Scientist: The target is a DUF4031 domain-containing protein, with this sequence: MTVYIDPPAWPGHGRMWSHLVSDASFDELHAFAARLGVPRRAFERDHYDIPEHRYADAVRAGAVEVGSREVVRLLRAAGLRRRKGRAQRRSS

The starting antibody Fv, numbered sequentially along each chain, is: VH: QVQLVQSGAEVKKPGSSVKVSCKASGYTSINSKVSWVRQAPGQGLEYLGIIYLYSGFTNYNEKFKGRVTITADKSTSTAYMELSSLRSEDTAVYYCARQSFYSRNGEYGKEVWGQGTMVTVSS VL: DVVMTQSPLSLPVTLGQPASISCRSSQSLQDDDGVNGLYWFQQRPGQSPRRLIYEGSKRDSGVPDRFSGSGSGTDFTLKISRVEAEDVGVYYCMQSLQFPYTFGQGTKLEIK

This is the structural model for those sequences.
């Protein structure tokens, strides 16, 4: 069971963002984010949004660095992929 | 250990363009960003723009938008800044700075600066 | 753009004595995580800038512990506990909360 992070590559709110994902479960992901002090409101469908200045904290806490294409592959393989749309948030 | 080496000084006429290179040597990570900053003679520092190396995403200071283009060549570990439609007030030393987001073998968030490139614009 | 204002602009200091440089921003530099987007740079004569302090108070590796940063929100201070001859140069604060990132005017530190 492993948590992964992609490079800060996504602009928003005047800064760059990464995605933090689990290959196993949202429960694992939420627990990892809580240890980082990342608030639950940063959770978006199937990932946490991590600002670039928190990237190193996530890697230091054990997140494995991957490319953005690999994030999608990992979510699909785990059955955790939630596409953007009108779907309701499932955990919280 | 990363070092940044910039291209040599340039003398340009108004209306022309300049392209400054910034080559990284030593270990580098694609999880880095390269910033471009200038300093007019006797003046302070002014931010031009930034490129995120993984995605190629760029952000430019609106003061220079339309005249500045920042690019990178991953195969040569070289970033470029091109400034077009040069004016006398563009006379400055141009610096590149590189910062990694994380390095397994190095220091977190280490920032390294190039030596600077003097660009002189004179009629 | 966020305006960064430094004081003093010229700082003559006796060797071995402390120095203090103030930086004020036109808006809070604290982000949603409580992190201050504030940096301090040193530029020695004839050299490139060098980052000393990031996130308001964190010292870069290799920066002597006589340098310290403090403050939050809109008011930040760089202190040098005992000025050495090698500290001569111009010091800049910079904000990184909002692009474009902006610098203060610089403070020229000299030994008197």

Colleague: All the structures and outcomes here are computed predictions, so real binding may differ.

Scientist: What happens with heavy-chain F101V + light-chain D33T?

Colleague: Heavy-chain F101, in CDR-H3, rests against target P8, E52 and Y55, while light-chain D33, in CDR-L1, grazes target P51, H53 and R54. By the model, this variant is far less likely to bind than the start. It cannot be placed reliably. Valine may be too small to replace the ring, though either change could be responsible.

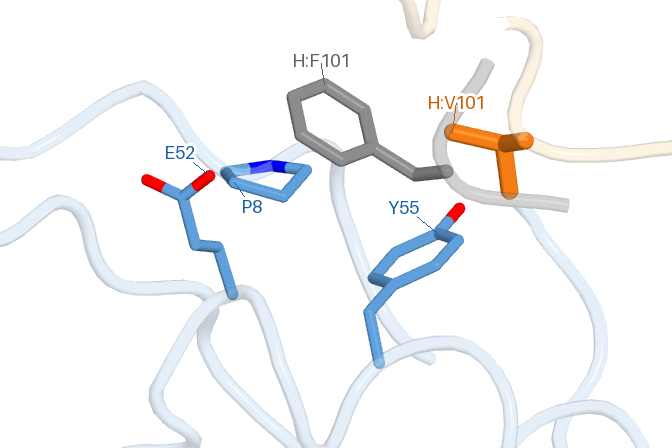
Heavy-chain F101V laid onto the earlier pose, with the old side chain gray, the new one orange and target P8, E52 and Y55 blue. Each close-up shows one of several predicted models, with close polar atoms joined by dashes; the discussion ignores those that don't recur across predictions.

Scientist: And heavy-chain F101N + light-chain E55N?

Colleague: That replaces the same ring, plus a CDR-L2 glutamate that brushes target H53. The model makes binding far less likely and finds no dependable pose. A small polar amide probably suits the target's proline and tyrosine poorly, but the changes aren't separated.

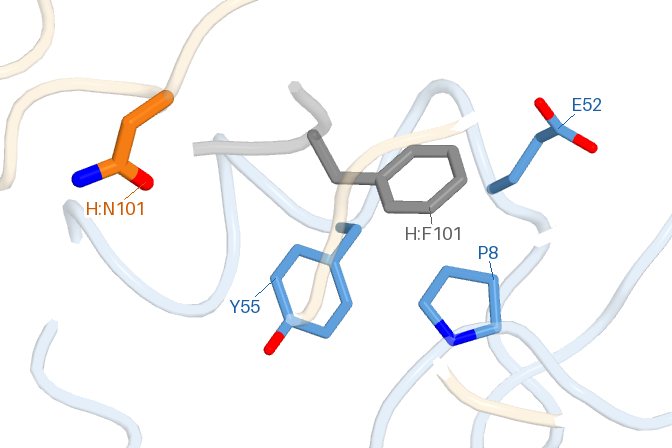
Heavy-chain F101N laid onto the earlier pose, beside target P8, E52 and Y55.

Scientist: What about heavy-chain N31Y+F101L?

Colleague: Besides the ring, this replaces N31 in CDR-H1, which touches target P7 and hydrogen-bonds to target Y55 and E65. The variant is predicted to be much less likely to bind. Its placement is uncertain, so lost hydrogen bonds, crowding by tyrosine and poorer packing by leucine are only possibilities.

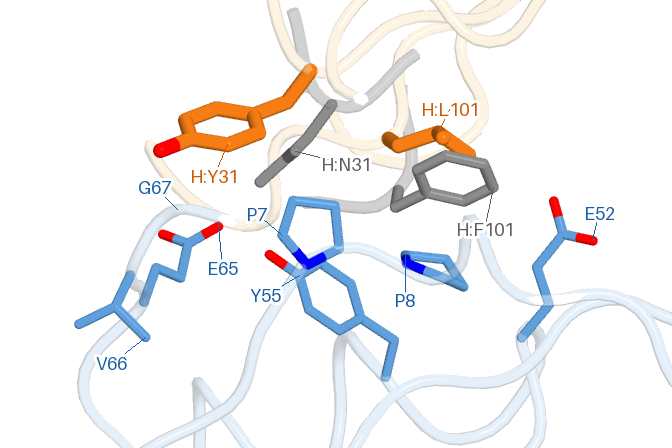
Heavy-chain N31Y+F101L near target P7, P8, E52, Y55 and E65.

Scientist: How does heavy-chain F57Y+Y108S fare?

Colleague: F57, in CDR-H2, lies against target P11 and M16, and Y108, in CDR-H3, skims target H53, A56 and R60. This variant is more likely to bind, by the model, and becomes the working design. Y57 keeps the same partners, S108 makes no lasting contact, and heavy-chain Y102 now leans on target E65. Keeping one ring while trimming a little-used one may let CDR-H3 settle, but neither change can take the credit alone.

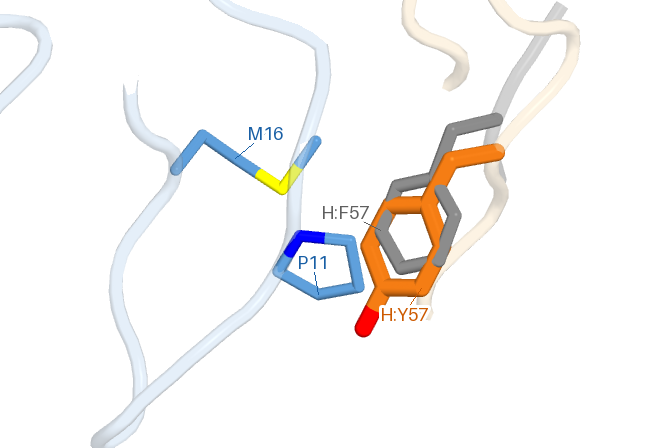
Heavy-chain F57Y beside target P11 and M16.

Scientist: What does heavy-chain Y102R do?

Colleague: It replaces the CDR-H3 tyrosine leaning on target E65. The model rates it less likely to bind than the working design. Arginine keeps that contact and adds a salt bridge to E65, so the contacts don't explain the loss. Perhaps the charge pair cannot repay the cost of desolvating and immobilizing a flexible side chain.

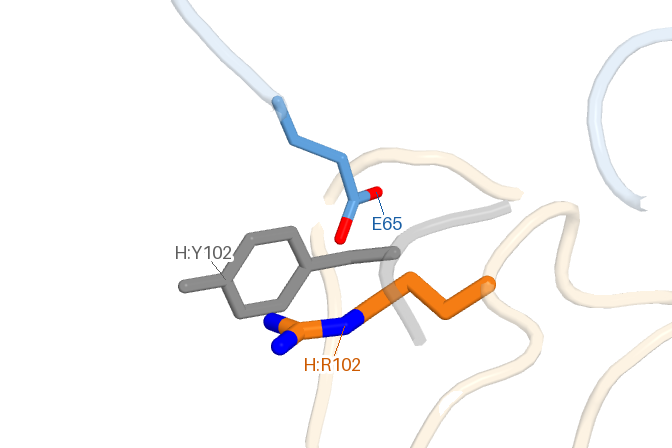
Heavy-chain Y102R with target E65.

Scientist: And heavy-chain N31F+S55Y?

Colleague: In the working design, N31 touches target P7 and hydrogen-bonds to target Y55, while heavy-chain S55, in CDR-H2, sits against target A9. Binding becomes far less likely in the prediction. No trustworthy pose emerges; one or both rings may be too bulky for sites that held small residues.

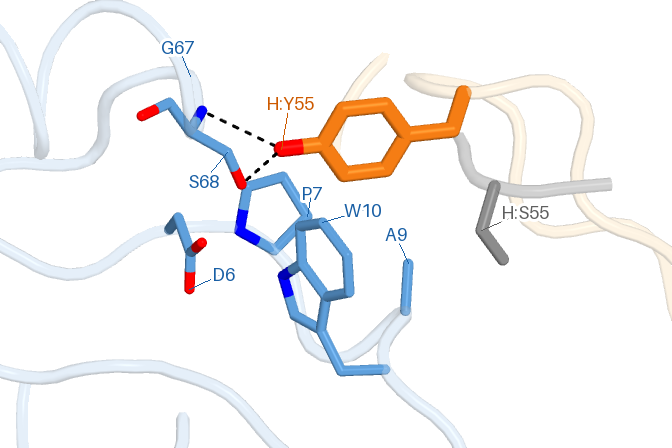
Heavy-chain S55Y among target P7, A9, W10 and S68.

Scientist: What about light-chain F99L?

Colleague: F99, in CDR-L3, has no consistent contact with the target. The model finds the variant about as likely to bind, and it isn't kept. L99 forms a backbone-to-backbone hydrogen bond with target G14, which apparently adds little by itself.

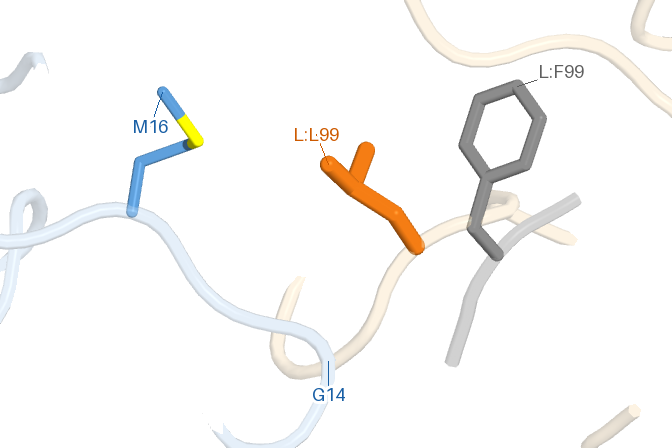
Light-chain F99L near target G14 and M16.

Scientist: What comes of heavy-chain Y52H+Y54L?

Colleague: Both are in CDR-H2. Y52 presses on target M16 and E52 and hydrogen-bonds to that glutamate; Y54 covers target P7 and hydrogen-bonds to the backbone of target S68. This variant is far less likely to bind, according to the model. It has no reliable pose. Histidine has a shorter reach and leucine has no hydroxyl, so the pair probably cannot reproduce that mix of packing and hydrogen bonding.

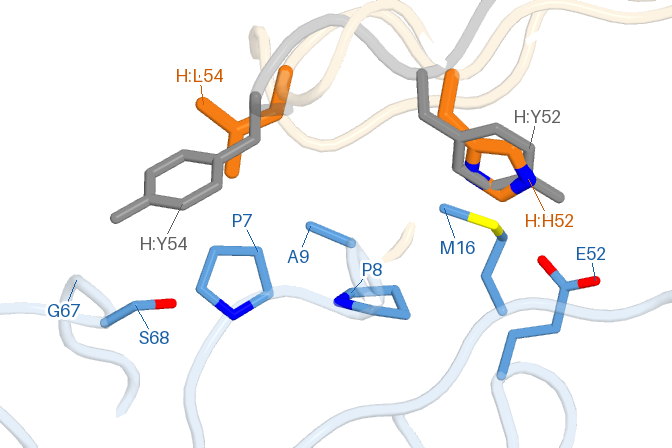
Heavy-chain Y52H+Y54L with target P7, M16, E52 and S68.

Scientist: And heavy-chain N31M by itself?

Colleague: This isolates the asparagine that meets target P7 and Y55. The predicted chance of binding falls sharply, and no convincing pose remains. Methionine is longer and cannot replace the amide's hydrogen bond, suggesting that this site needs a compact polar residue.

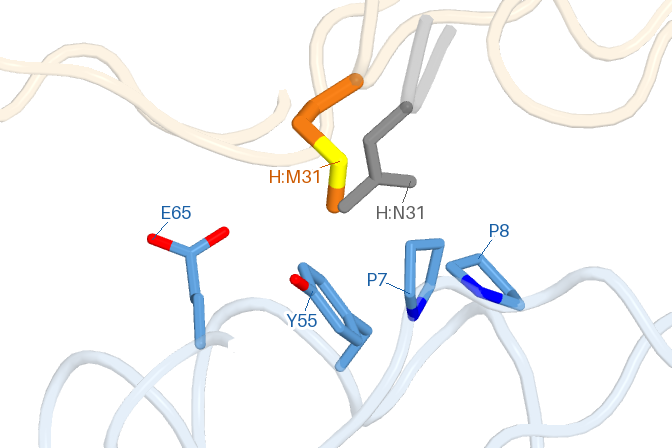
Heavy-chain N31M beside target P7, P8, Y55 and E65.

Scientist: How about light-chain D31Y?

Colleague: This CDR-L1 aspartate forms a salt bridge with target R15 and a hydrogen bond with target H53. By the model, the variant is far more likely to bind, and it becomes the working design. Tyrosine lies against both residues, and the backbone of light-chain L97 gains a hydrogen bond to target R15. Arginine and histidine both have flat faces, and covering them with a ring is plausibly worth more than polar contacts that compete with water.

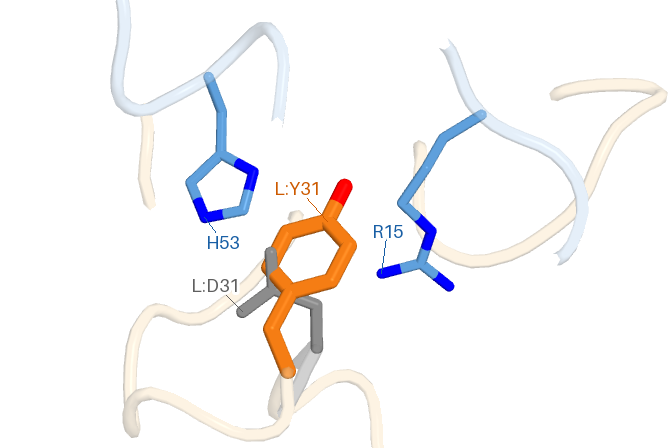
Light-chain D31Y with target R15 and H53.

Scientist: What does light-chain L97Y do?

Colleague: L97, in CDR-L3, makes that backbone bond to target R15. The modelled likelihood of binding stays about level, so the working design stands. Tyrosine only grazes target G14. Heavy-chain Y102 gains packing against target Y55, A56 and V59, while heavy-chain S103 loses its hydrogen bonds to target E65, so gains and losses may cancel.

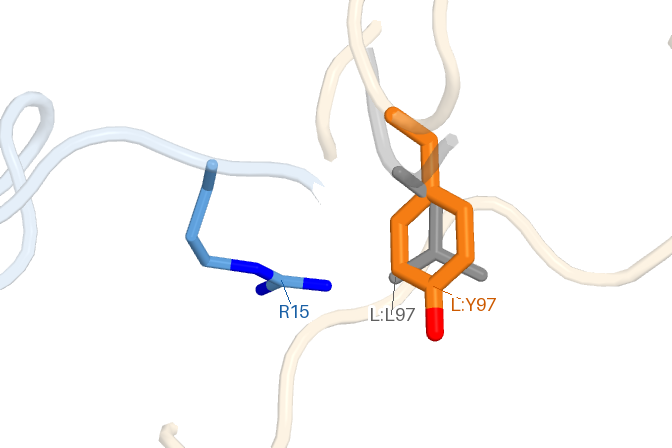
Light-chain L97Y near target R15.

Scientist: And light-chain D32Q?

Colleague: D32, in CDR-L1, hydrogen-bonds through its backbone to target R41. Binding is about as likely as before in the model, and the change is left behind. Glutamine loses that bond and merely brushes target R15, which suggests the bond matters little.

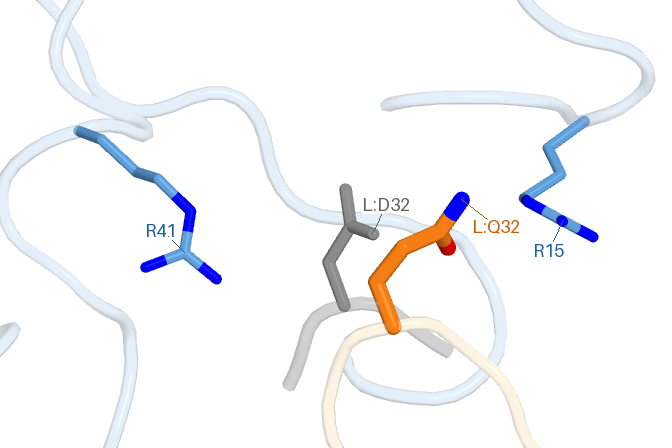
Light-chain D32Q with target R15 and R41.

Scientist: What about heavy-chain F101L + light-chain D33V?

Colleague: F101 still rests on target P8, E52 and Y55, and D33 now has a hydrogen bond to target H53 and a salt bridge to target R54. The model judges this variant much less likely to bind. Leucine keeps P8 and E52 but loses Y55, and valine holds no stable contact. The pose shifts, and heavy-chain Y102 and S103 let go of target E65. New contacts, including one from light-chain D32 to target H53, apparently cannot make up for the combined losses.

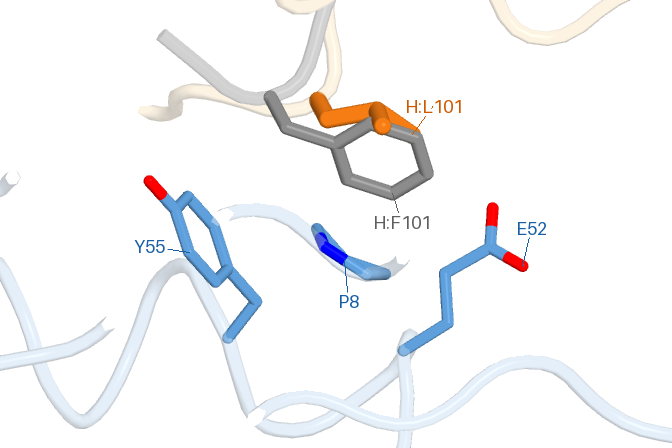
Heavy-chain F101L beside target P8, E52 and Y55.

Scientist: How does heavy-chain S100P + light-chain F99L turn out?

Colleague: Neither S100, in CDR-H3, nor F99 touches the target consistently. The pair makes binding more likely, by the model, and both enter the working design. Proline makes no steady contact either, while L99 again bonds to the backbone of target G14. Heavy-chain Y102 moves from target E65 to Y55, A56 and V59 on the target's helix, and heavy-chain S103 loses its bonds to E65.

Proline may stiffen the loop just before its aromatic residues. F99L alone made little difference, which hints at the proline, but that was in an earlier design and the two may cooperate.

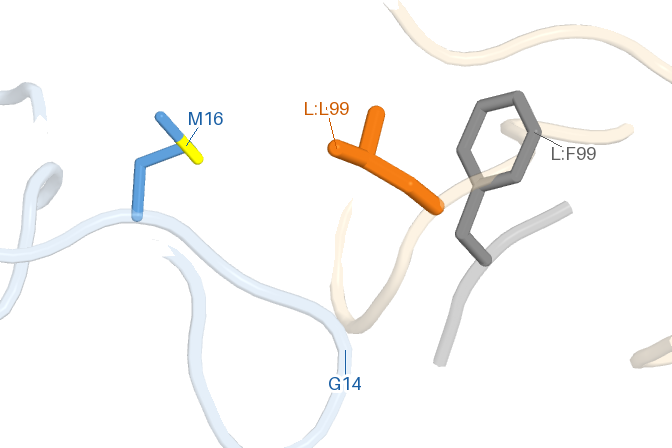
Light-chain F99L with target G14 and M16.

Scientist: And heavy-chain Y52M+Y102I?

Colleague: Y52 holds target M16 and E52, and Y102 spans target Y55, A56 and V59. The prediction is that binding is far less likely. Methionine keeps only M16, losing the hydrogen bond to E52, and isoleucine reaches only V59. Heavy-chain S55 also leaves target A9, though light-chain L99 gains packing on target G14. Hydrophobic character alone seems unable to replace this pair of broad rings.

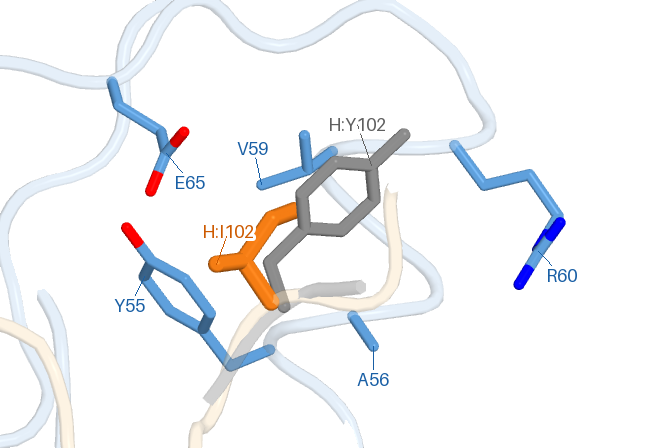
Heavy-chain Y102I near target Y55, A56 and V59.

Scientist: What happens with heavy-chain N31L + light-chain L97K?

Colleague: N31 touches target P7 and hydrogen-bonds to target Y55, while L97 now only skims target G14 and R15. This variant is less likely to bind, says the model. Leucine keeps P7 without the hydrogen bond, and lysine stays peripheral. The lost bond is a plausible cause, though not isolated. The drop comes despite new packing of heavy-chain Y54 on target A9 and a salt bridge from light-chain D32 to target R41.

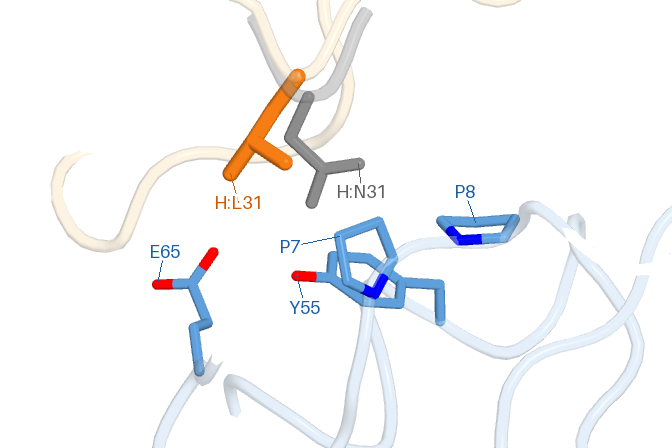
Heavy-chain N31L among target P7, P8, Y55 and E65.

Scientist: How about heavy-chain K33R + light-chain Y31N?

Colleague: K33, in CDR-H1, forms a salt bridge with target E52, and Y31 covers target R15 and H53. The model puts the chance of binding far lower and cannot place the antibody with confidence. Arginine keeps the charge but may fit poorly, and asparagine gives up the ring that helped earlier. Either could contribute.

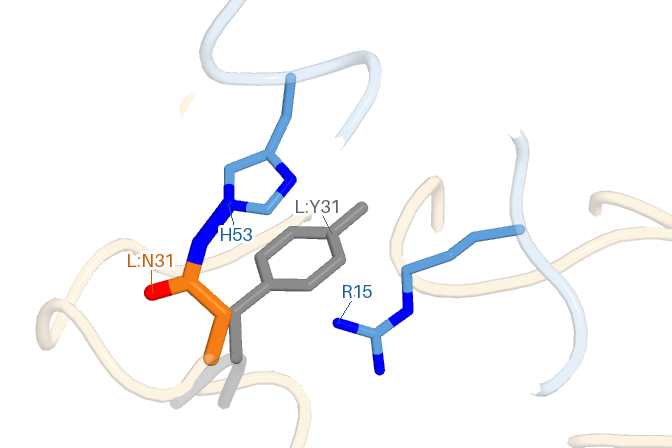
Light-chain Y31N beside target R15 and H53.

Scientist: And heavy-chain N31D+Y57R?

Colleague: N31 meets target P7 and Y55, and Y57 lies on target P11 and M16. By the model, the variant is far less likely to bind. Aspartate keeps P7, but loses the hydrogen bond and puts a negative charge near target E65. Arginine retains both packing partners and adds a hydrogen bond to the backbone of target A9. That makes the aspartate the likelier culprit, without proving it.

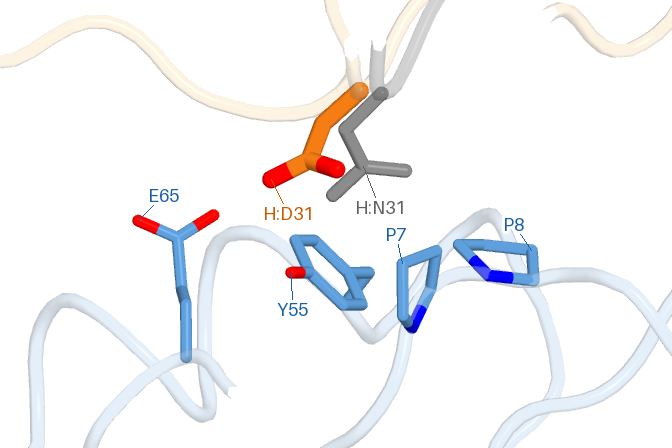
Heavy-chain N31D with target P7, P8, Y55 and E65.

Scientist: Which design comes out best overall?

Colleague: The working design carrying heavy-chain F57Y+S100P+Y108S and light-chain D31Y+F99L. The model finds it far more likely to bind than the start and is confident about its interface. Its sequence is: VH: QVQLVQSGAEVKKPGSSVKVSCKASGYTSINSKVSWVRQAPGQGLEYLGIIYLYSGYTNYNEKFKGRVTITADKSTSTAYMELSSLRSEDTAVYYCARQPFYSRNGESGKEVWGQGTMVTVSS VL: DVVMTQSPLSLPVTLGQPASISCRSSQSLQYDDGVNGLYWFQQRPGQSPRRLIYEGSKRDSGVPDRFSGSGSGTDFTLKISRVEAEDVGVYYCMQSLQLPYTFGQGTKLEIK

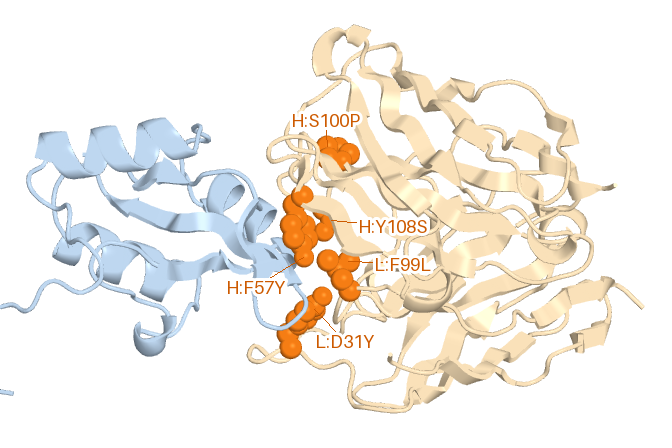
The final complex, with the target pale blue, the binder pale orange and side chains that differ from the start as orange spheres.

Scientist: So what does this target want from a binder?

Colleague: The predictions favor aromatic side chains across the site. In the heavy chain, F101 covers target P8, E52 and Y55, Y102 lies along the helix at target Y55, A56 and V59, and Y57 covers target P11 and M16. Heavy-chain Y52 and Y54 combine packing with hydrogen bonds to target E52 and the S68 backbone. The clearest single gain is light-chain Y31 against target R15 and H53.

Around those rings, they favor a compact, neutral amide at heavy-chain 31 for target Y55. The best design also retains a small heavy-chain S55, and salt bridges from heavy-chain K33 to target E52 and from light-chain D33 to target R54. Heavy-chain P100 and S108 may help through loop shape, and light-chain L99 meets target G14 through its backbone. Most of these positions changed only in pairs, so their individual weights are uncertain.

The predictions argue against swapping the central rings for smaller side chains, or putting bulky, hydrophobic or acidic residues at heavy-chain 31. They also caution against choosing a residue for its charge alone: a salt bridge gained at heavy-chain 102 comes with a lower predicted chance of binding, while trading one for a ring at light-chain 31 raises that chance greatly.